Substitutions in a minibinder against a Pseudomonas aeruginosa DUF4946 protein

The starting design is a 94-residue, three-helix minibinder modelled against a DUF4946 domain-containing protein from Pseudomonas aeruginosa. Its second helix lies along the target's strands and an adjacent target helix.

Target sequence: LQFYGKDDPERVIGKGQAGAGQRQRAVKLQADGSQALVMEVTRMPLQSGQAVNLEKVLGHMRKLVQIEFLRNGLQTACTSPQPSTTGGLAALETTCTIRQRGAVVMKQTLLTAAGKTSAYSLSYAGLAEAYDASQAEIRAVRESLRFE

Starting design: RRRRRRRRERRRKIIDAIKELFKEFKEFMKQRGGGDTMGSIMERIMFLAAIVFRFVILLMQLRQEEDDDDDDDDDDEDIDAFLMRFFAAAAEAQ

This is the structural model for those sequences.
């Protein structure tokens, strides 16, 4: 993943603290300038004492993403929710494989986490080859995140 | 009395945020008739994931403000039904 500050429309904040906005993204491009992989972090402020059911949040995200893929003629299969630690918070994630006529064309991970004052999501998707080739870079970005 | 006014104000802010998010989603849906390349599909899916995440958080906030003394009814089906009707209606607006 290559992150460009002033020439990119968005950038990934290496720490999830006091971000520049509610959504931050990073893009990896193919040689022709088209997108190969996109990563995005989204933050939502929480009310004091708000409980977040990560399974429900992730489930709704997964369901509607799968419906949109289906509307475009693509079939998806996603893992059961898997616990992880991301940005210093307990998180829940699923990884989906997207097929066109049986061939794997894309992969996507959806992740949610909730801190004391904010809920976060991390999503990354890419063409299957780029997604698989970028796992070390994705891991480095994930490990750099700090949520609050 | 002050708690009730504060609760109403918090609820109103949540509803306003939902309305603004719905407006943002409608603008997204107007652009959805573009190409069907993998790149355009990827962009739409990334946007949709972020939008749904924000909707679900806001709807949970709204439910929390309204269920002060009620039974703890599980309304996962209500959230699913709302999102499905919402996105289906937006898709038909073309």
């Amino acid at each position: 993943l290559q992150f460009y500050g002033k020439d990119d429309p968005e950038r990934v904040i290496g720490k999830g603290q006091a971000g520049a906005g509610q959504r931050q993204r990073a893009v990896k491009l193919q040689a022709d300038g088209s997108q190969a992989l996109v990563m995005e972090v989204t933050r939502m402020p929480l009310q004091s004492g708000q409980a977040v059911n990560l399974e429900k949040v992730l489930g709704h995200m997964r369901k509607l993403v799968q419906i949109e893929f289906l509307r475009n003629g693509l079939q998806t299969a996603c893992t059961s929710p898997q616990p992880s630690t991301t940005g210093g918070l307990a998180a829940l994630e699923t990884t989906c494989t997207i097929r066109q006529r049986g061939a794997v064309v894309m992969k996507q991970t959806l992740l949610t986490a909730a801190g004391k004052t904010s809920a976060y999501s991390l999503s990354y998707a890419g063409l299957a080859e780029a997604y698989d080739a970028s796992q070390a870079e994705i891991r480095a970005v994930r490990e750099s995140l700090r949520f609050e | 009395r002050r708690r009730r006014r504060r609760r109403r104000e918090r609820r109103r802010k949540i509803i306003d945020a939902i309305k603004e998010l719905f407006k943002e989603f409608k603008e997204f849906m107007k652009q959805r008739g573009g190409g069907d390349t993998m790149g355009s599909i990827m962009e739409r899916i990334m946007f949709l994931a972020a939008i749904v995440f924000r909707f679900v958080i806001l709807l949970m906030q709204l439910r929390q403000e309204e269920d002060d003394d009620d039974d703890d009814d599980d309304d996962d089906e209500d959230i699913d039904a709302f999102l499905m009707r919402f996105f289906a209606a937006a898709a038909e607006a073309q």

In the binder's helix 2, M42, M46 and F53 reach the strands, while I45, L48, V52 and V56 face the target helix. Helix 3 also rests against that helix, and helix 1 adds salt bridges to target R23 and E68. All structures and binding changes here come from computed predictions of each variant's interface, not from measurements. Each variant is compared with the parent sequence, meaning the best design so far.

1. What does V52→T do in helix 2, where the binder's valine touches target H60, M61 and L64? The predicted effect is positive, and T52 enters the parent sequence. Threonine stays against H60 and M61, and binder I57 gains a contact with the target's own V52. A similarly sized but more polar side chain may suit the neighbouring histidine, although no new hydrogen bond appears to explain the gain.

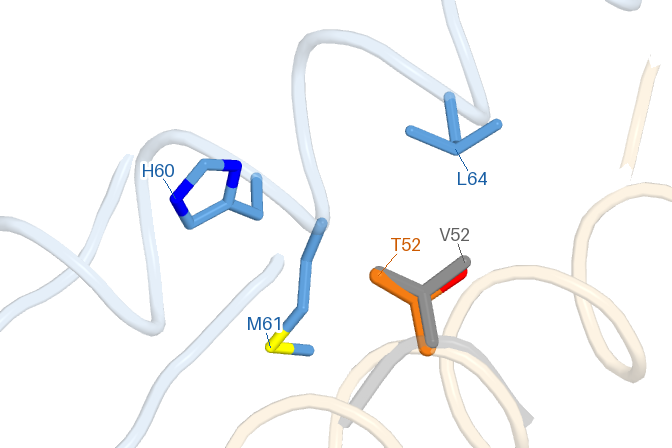
V52→T beside target H60, M61 and L64, with the old side chain gray, the new one orange and target residues blue. The close-ups each come from a single predicted structure, whose polar contacts are dashed; some don't hold up in repeat predictions, and the text doesn't count them.

2. Binder A91, in helix 3, has no stable contact with the target, so what follows from A91→W? The predicted effect is neutral, and the parent sequence stands. Tryptophan reaches target L64, I67 and R71 and hydrogen-bonds to E68. Why these added contacts bring no benefit is unclear.

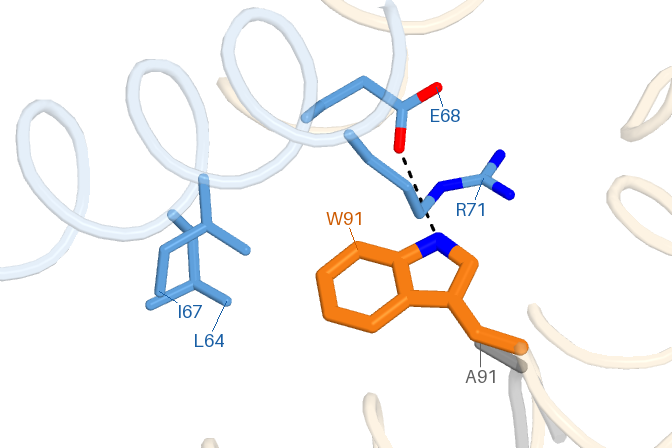
A91→W with target L64, I67, E68 and R71.

3. How does Q64→R fare in helix 2, where glutamine only grazes target S48, G49 and Q50? The prediction hardly moves, so Q64 stays. Arginine lies against target Q50 and hydrogen-bonds to Q47 and the S48 backbone. At the rim of an interface, such bonds may do little more than replace bonds to water.

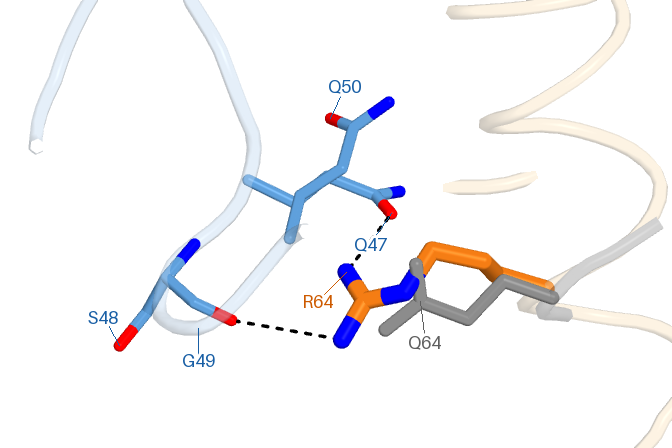
Q64→R with target Q47, S48, G49 and Q50.

4. What comes of F22→H, at a helix 1 position with no lasting target contact? This variant is neutral in the prediction and is set aside. Histidine also stays clear of the target, which probably explains the result, although binder D80 loses its salt bridge to target K63.

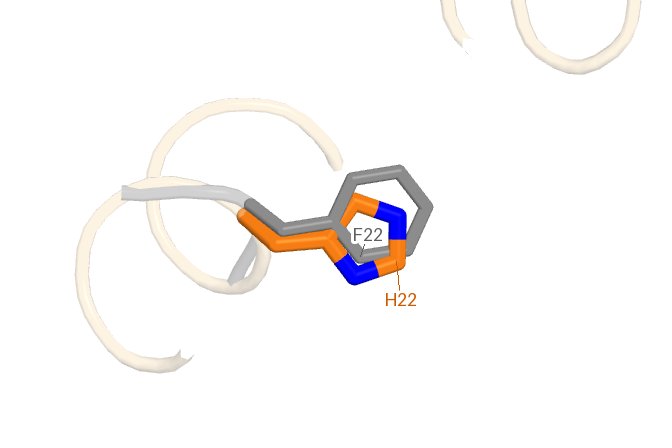
F22→H, with no target residue near enough to draw.

5. What happens with D36→V/F53→L/R54→H/V56→I? In the parent sequence, loop residue D36 brushes target N72, R54 touches target T42 and M44, and V56 meets target V57 and H60. F53 occupies a pocket formed by target T42, M44, V57, M61, A119, Y120 and S121. The predicted effect is negative, and nothing is kept. L53 no longer reaches target V57, H54 trades target T42 for I13, V36 has no steady partner, and I56 retains valine's contacts. Binder Q61 also loses its hydrogen bond to the target P45 backbone. Poorer filling of the pocket is plausible, but no substitution is tested alone here.

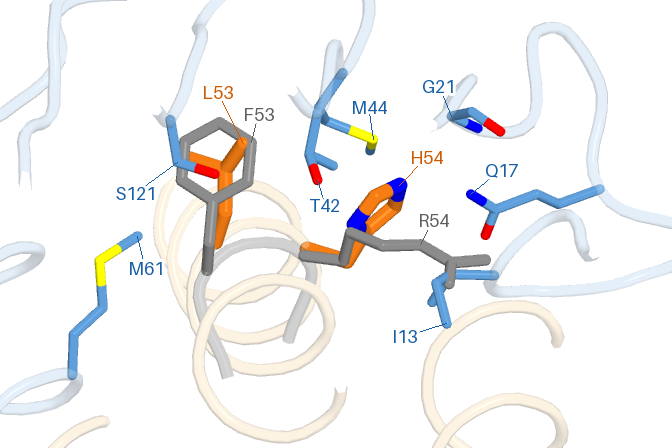
F53→L and R54→H among target I13, T42, M44, M61 and S121.

6. Binder M84 rests on target I67 from helix 3, so how does M84→L turn out? The predicted effect is negligible, and methionine remains. The shorter leucine only skims I67, suggesting that this contact contributes little.

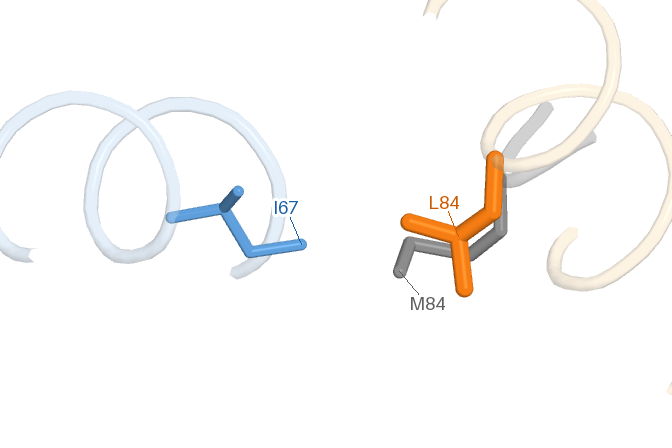
M84→L next to target I67.

7. What is the result of M42→I/L48→M/A50→P/R54→I, all in helix 2? Beforehand, M42 covers target A36, M106, A125, G126 and L127, and L48 touches target E68. A50 grazes target E40 and T42, and R54 lies over target T42 and M44. Together the substitutions have a negative predicted effect and are dropped. I42 gains target V38 but loses A36 and A125, P50 presses closer to target E40 and T42, and M48 and I54 keep their predecessors' partners. Proline lacks the backbone hydrogen a helix needs and may distort this one, though the branched I42 could also be responsible.

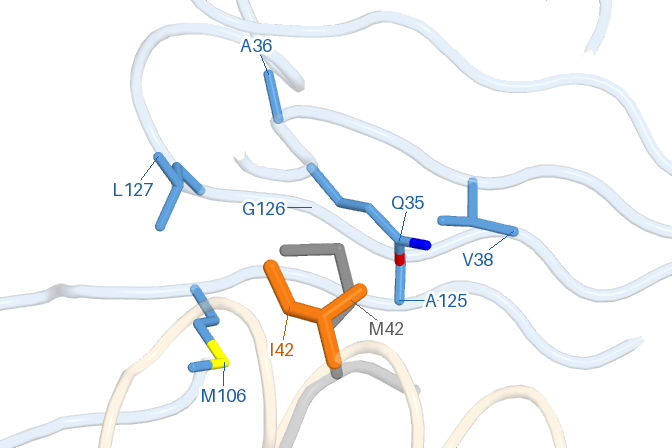
M42→I with target A36, V38, M106, A125, G126 and L127.

8. How does the design respond to M42→S/M46→Y/F53→I/F87→V? Binder M42 covers the patch around target M106 and A125, and M46 spans target V38, M39, E40, S123 and Y124. F53 sits in its pocket, and F87 touches target L64. The predicted effect is strongly negative, so the parent sequence is retained. S42 and V87 make only glancing contact, and I53 loses target T42, M44 and M61. Y46 shifts to target R25, V38 and A125, hydrogen-bonding to the A125 backbone. The likely cost is the loss of hydrophobic packing at several sites at once.

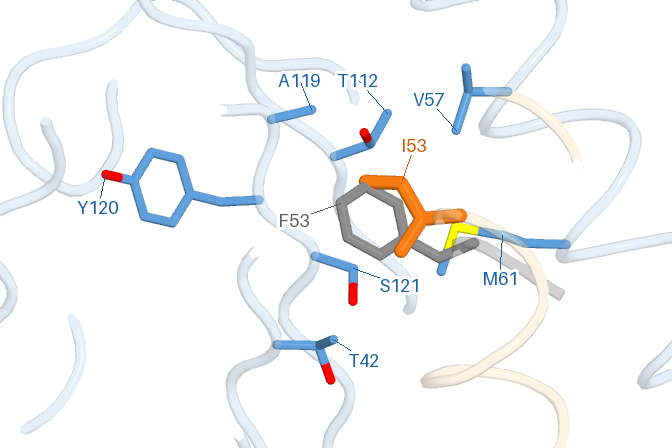
F53→I among target T42, V57, M61, A119, Y120 and S121.

9. What about M46→L/F53→I/R54→W/M60→S? Binder M46 and F53 start in the sites just described, with R54 on target T42 and M44, and M60 on target V57. This set is discarded, its predicted effect being negative. L46 keeps only target V38 and S123, I53 again loses target T42, M44 and M61, and S60 scarcely reaches the target. W54 spreads over target I13, G14, A20, G21, M44 and P45, but that new surface apparently cannot offset thinner packing elsewhere.

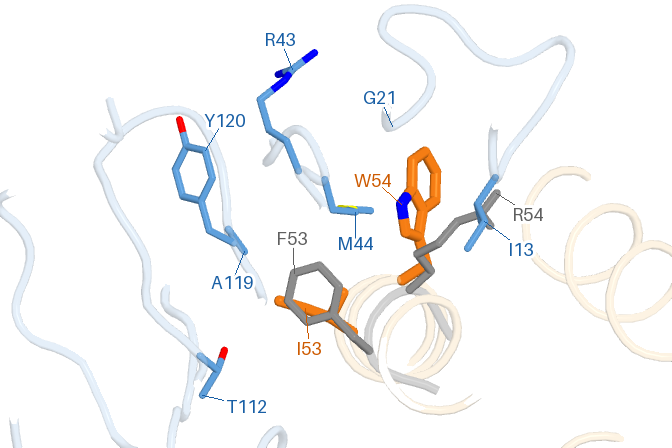
F53→I and R54→W with target I13, G21, R43, M44, A119 and Y120.

10. Where does R44→A/V56→N/D76→E/D80→Y lead? Binder R44 forms a salt bridge with target E68 and a hydrogen bond with N72, and V56 touches target V57 and H60. Loop residue D76 meets target K56, while D80 touches target H60 and pairs with K63. On balance the predicted effect is neutral, and none is adopted. A44 still touches target E68, N56 adds a hydrogen bond to target H60, Y80 lies against target K56 and H60, and E76 disengages. Binder R32 picks up a salt bridge to E68, so gains may be cancelling losses.

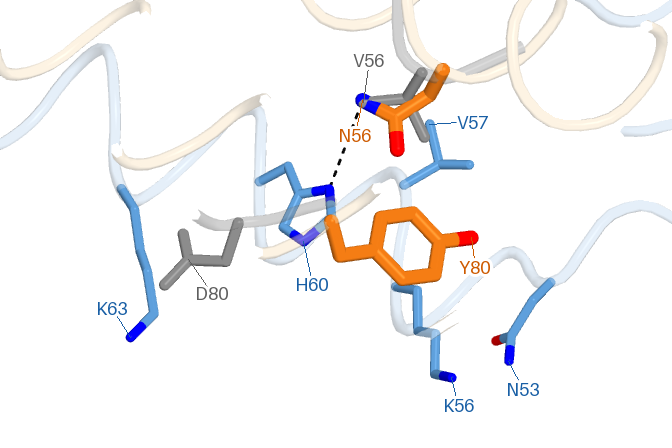
V56→N and D80→Y with target N53, K56, V57, H60 and K63.

11. What does R2→E/G39→D/L48→T/A91→W do, given that L48 touches target E68 and the other three have no settled contact? Here the predicted effect is positive, and all four join the parent sequence. D39 meets target S34 and Q35, hydrogen-bonding to the Q35 backbone. T48 sits against target L64 and V65, W91 lies on target I67 and R71, and E2 stays free. Because A91→W alone is neutral, D39 and T48 are the likelier contributors, though neither is isolated and the substitutions may act together.

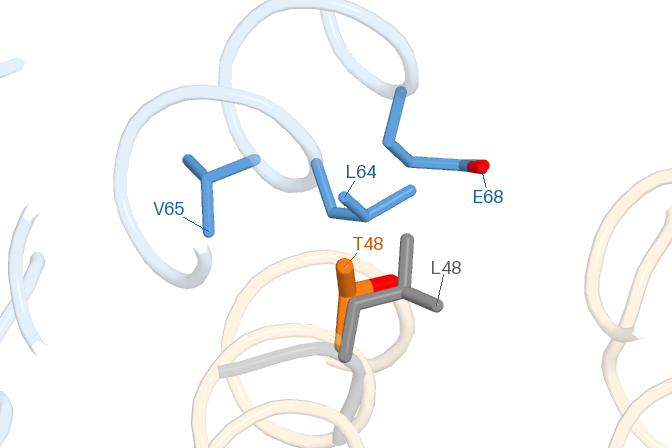
L48→T beside target L64, V65 and E68.

12. How does R54→Q fare by itself, replacing an arginine that lies over target T42 and M44? There is essentially no predicted effect, and R54 stays. Glutamine keeps both contacts and hydrogen-bonds to target R23, which also gains a salt bridge with binder E24. The positive charge at position 54 therefore seems dispensable.

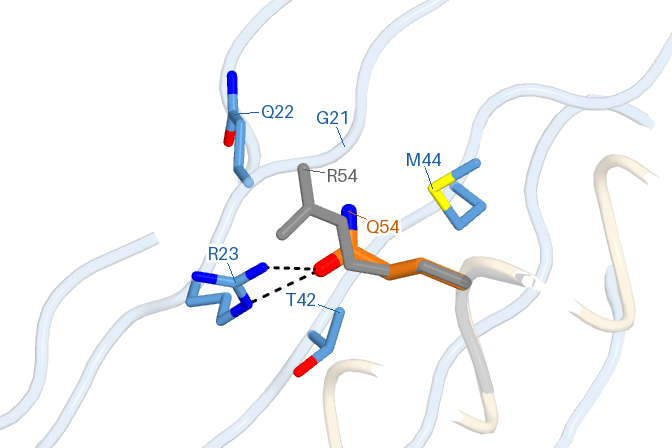
R54→Q with target G21, Q22, R23, T42 and M44.

13. What follows from D71→N, in a binder loop without stable target contact? The predicted effect is neutral, leaving the parent sequence as it is. Asparagine finds no partner either, so the charge removed is probably too remote to matter.

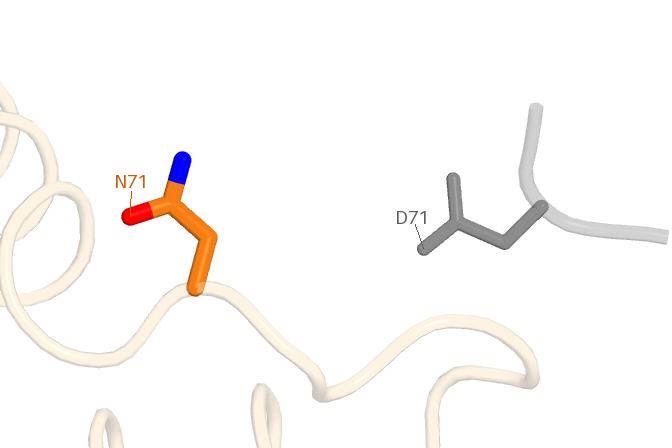
D71→N, with the old binder laid onto the new pose and no target residue near enough to draw.

14. What is the outcome of F53→Y/I57→V/Q61→T/Q94→E? Binder F53 fills its pocket, and I57 touches target M44 and A119. Q61 meets target Q47 and hydrogen-bonds to Q50 and the P45 backbone, while the terminal Q94 hydrogen-bonds to target R71. The combination has a negative predicted effect and is not kept. Y53 preserves the pocket contacts and adds hydrogen bonds to the backbone of target A119 and Y120. However, binder V57 loses target A119, T61 loses the bond to P45, and E94 only brushes R71. Either those losses or the cost of burying a hydroxyl could outweigh the new bonds.

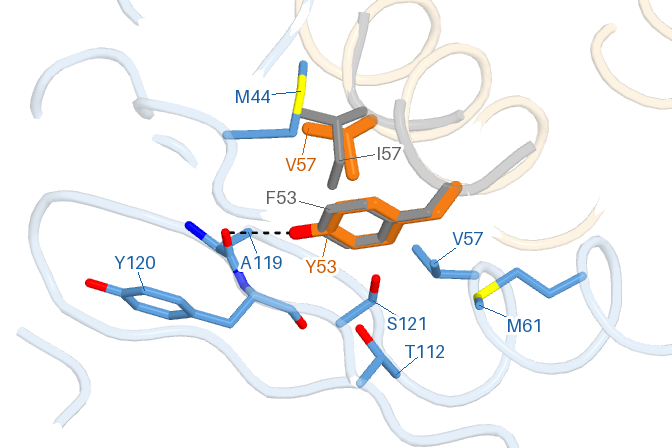
F53→Y and I57→V among target M44, V57, M61, A119, Y120 and S121.

15. And what of F47→L/F53→Y/R54→L/F87→Q? Besides F53 in its pocket, this changes F47, which grazes target R23, R54 on target T42 and M44, and F87 on target L64. The predicted effect is negative, and the parent sequence holds. Y53 makes the same backbone bonds but loses target V57, and Q87 leaves the interface. L47 remains marginal, and L54 adds target G21. Tyrosine is shared with the previous variant and so is a suspect, but losing the F87 contact may also count.

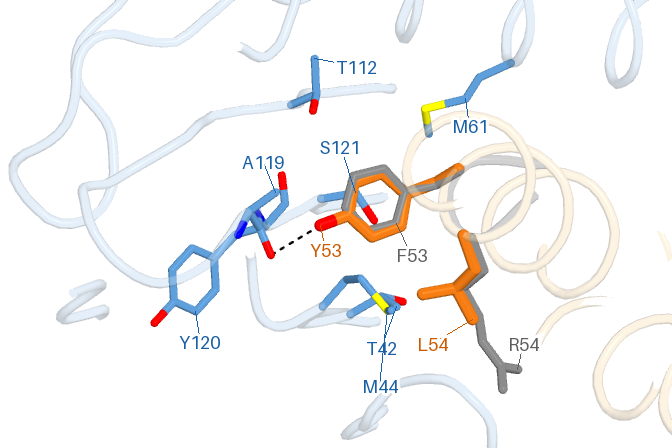
F53→Y and R54→L with target T42, M44, M61, A119, Y120 and S121.

16. Binder T48 sits against target L64 and V65, so what does T48→W do? Its predicted effect is negative, and threonine is retained. Tryptophan keeps L64 and hydrogen-bonds to target E68 but gives up V65. The bulky ring probably cannot settle as closely against the target helix.

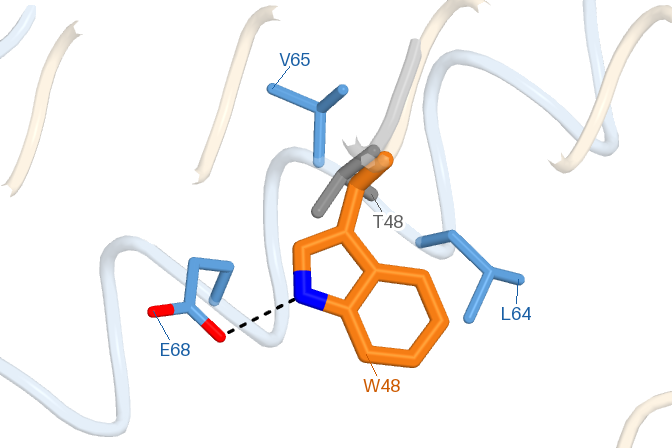
T48→W beside target L64, V65 and E68.

17. How does E43→V/V56→A/M60→Q/Q64→A turn out? Binder V56 touches target V57 and H60, and M60 also touches V57. E43 only skims target Q35, as Q64 does target Q47, S48 and Q50. A negative predicted effect rules this variant out. A56 loses H60, and Q60 exchanges its V57 contact for a hydrogen bond to the target N53 backbone. V43 stays marginal, and A64 loses touch. Reduced hydrophobic cover on the target helix is a reasonable explanation, though the substitutions cannot be separated.

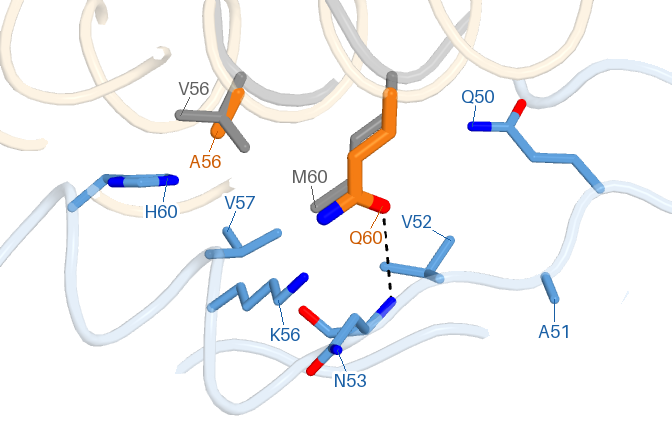
M60→Q and V56→A with target Q50, N53, K56, V57 and H60.

18. What happens with I51→V, at a helix 2 position lacking any steady target partner? The predicted effect is neutral, and I51 stays. Valine is likewise out of contact, so the interface presumably does not depend on the missing methyl group.

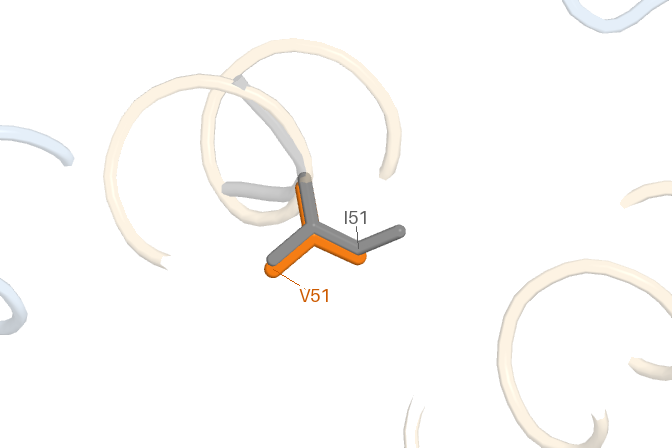
I51→V, with no target residue near enough to draw.

The best design overall carries R2→E/G39→D/L48→T/V52→T/A91→W, from variants 1 and 11. It is predicted to bind better than the starting design, and its interface is modelled with confidence.

Final design: RERRRRRRERRRKIIDAIKELFKEFKEFMKQRGGGDTMDSIMERIMFTAAITFRFVILLMQLRQEEDDDDDDDDDDEDIDAFLMRFFAAAWEAQ

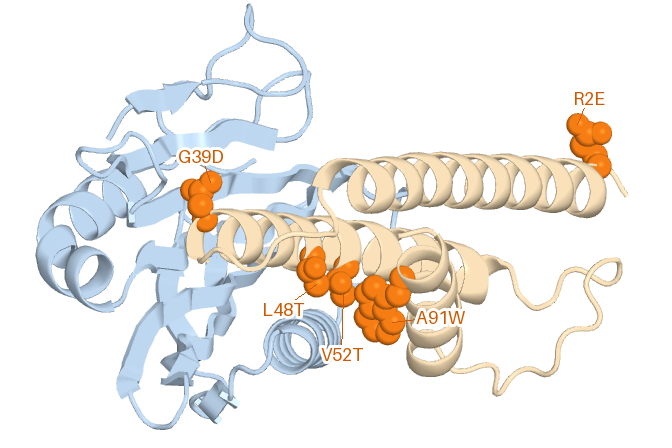
The final complex, with the target pale blue, the binder pale orange and the side chains that differ from the start as orange spheres.

For this target, the predictions favor a helix that lays large hydrophobic side chains along the strands: M42 near target M106 and A125, M46 across target V38 and S123, and F53 between target M44, M61 and Y120. Every variant replacing any of these fares worse, although always with other substitutions present. Binder I57, M60 and F87 extend the hydrophobic surface, while D39 and Q61 hydrogen-bond to the target backbone near either end of helix 2.

Against the target helix, the predictions favor compact side chains, with threonine at binder position 52 and, less certainly, at 48. They argue against tryptophan at 48 and, on the evidence of combined substitutions, against proline within helix 2, tyrosine or aliphatic residues at 53, and shrinking several packing residues together. Extra hydrogen bonds at the rim and substitutions away from the interface bring little predicted gain by themselves.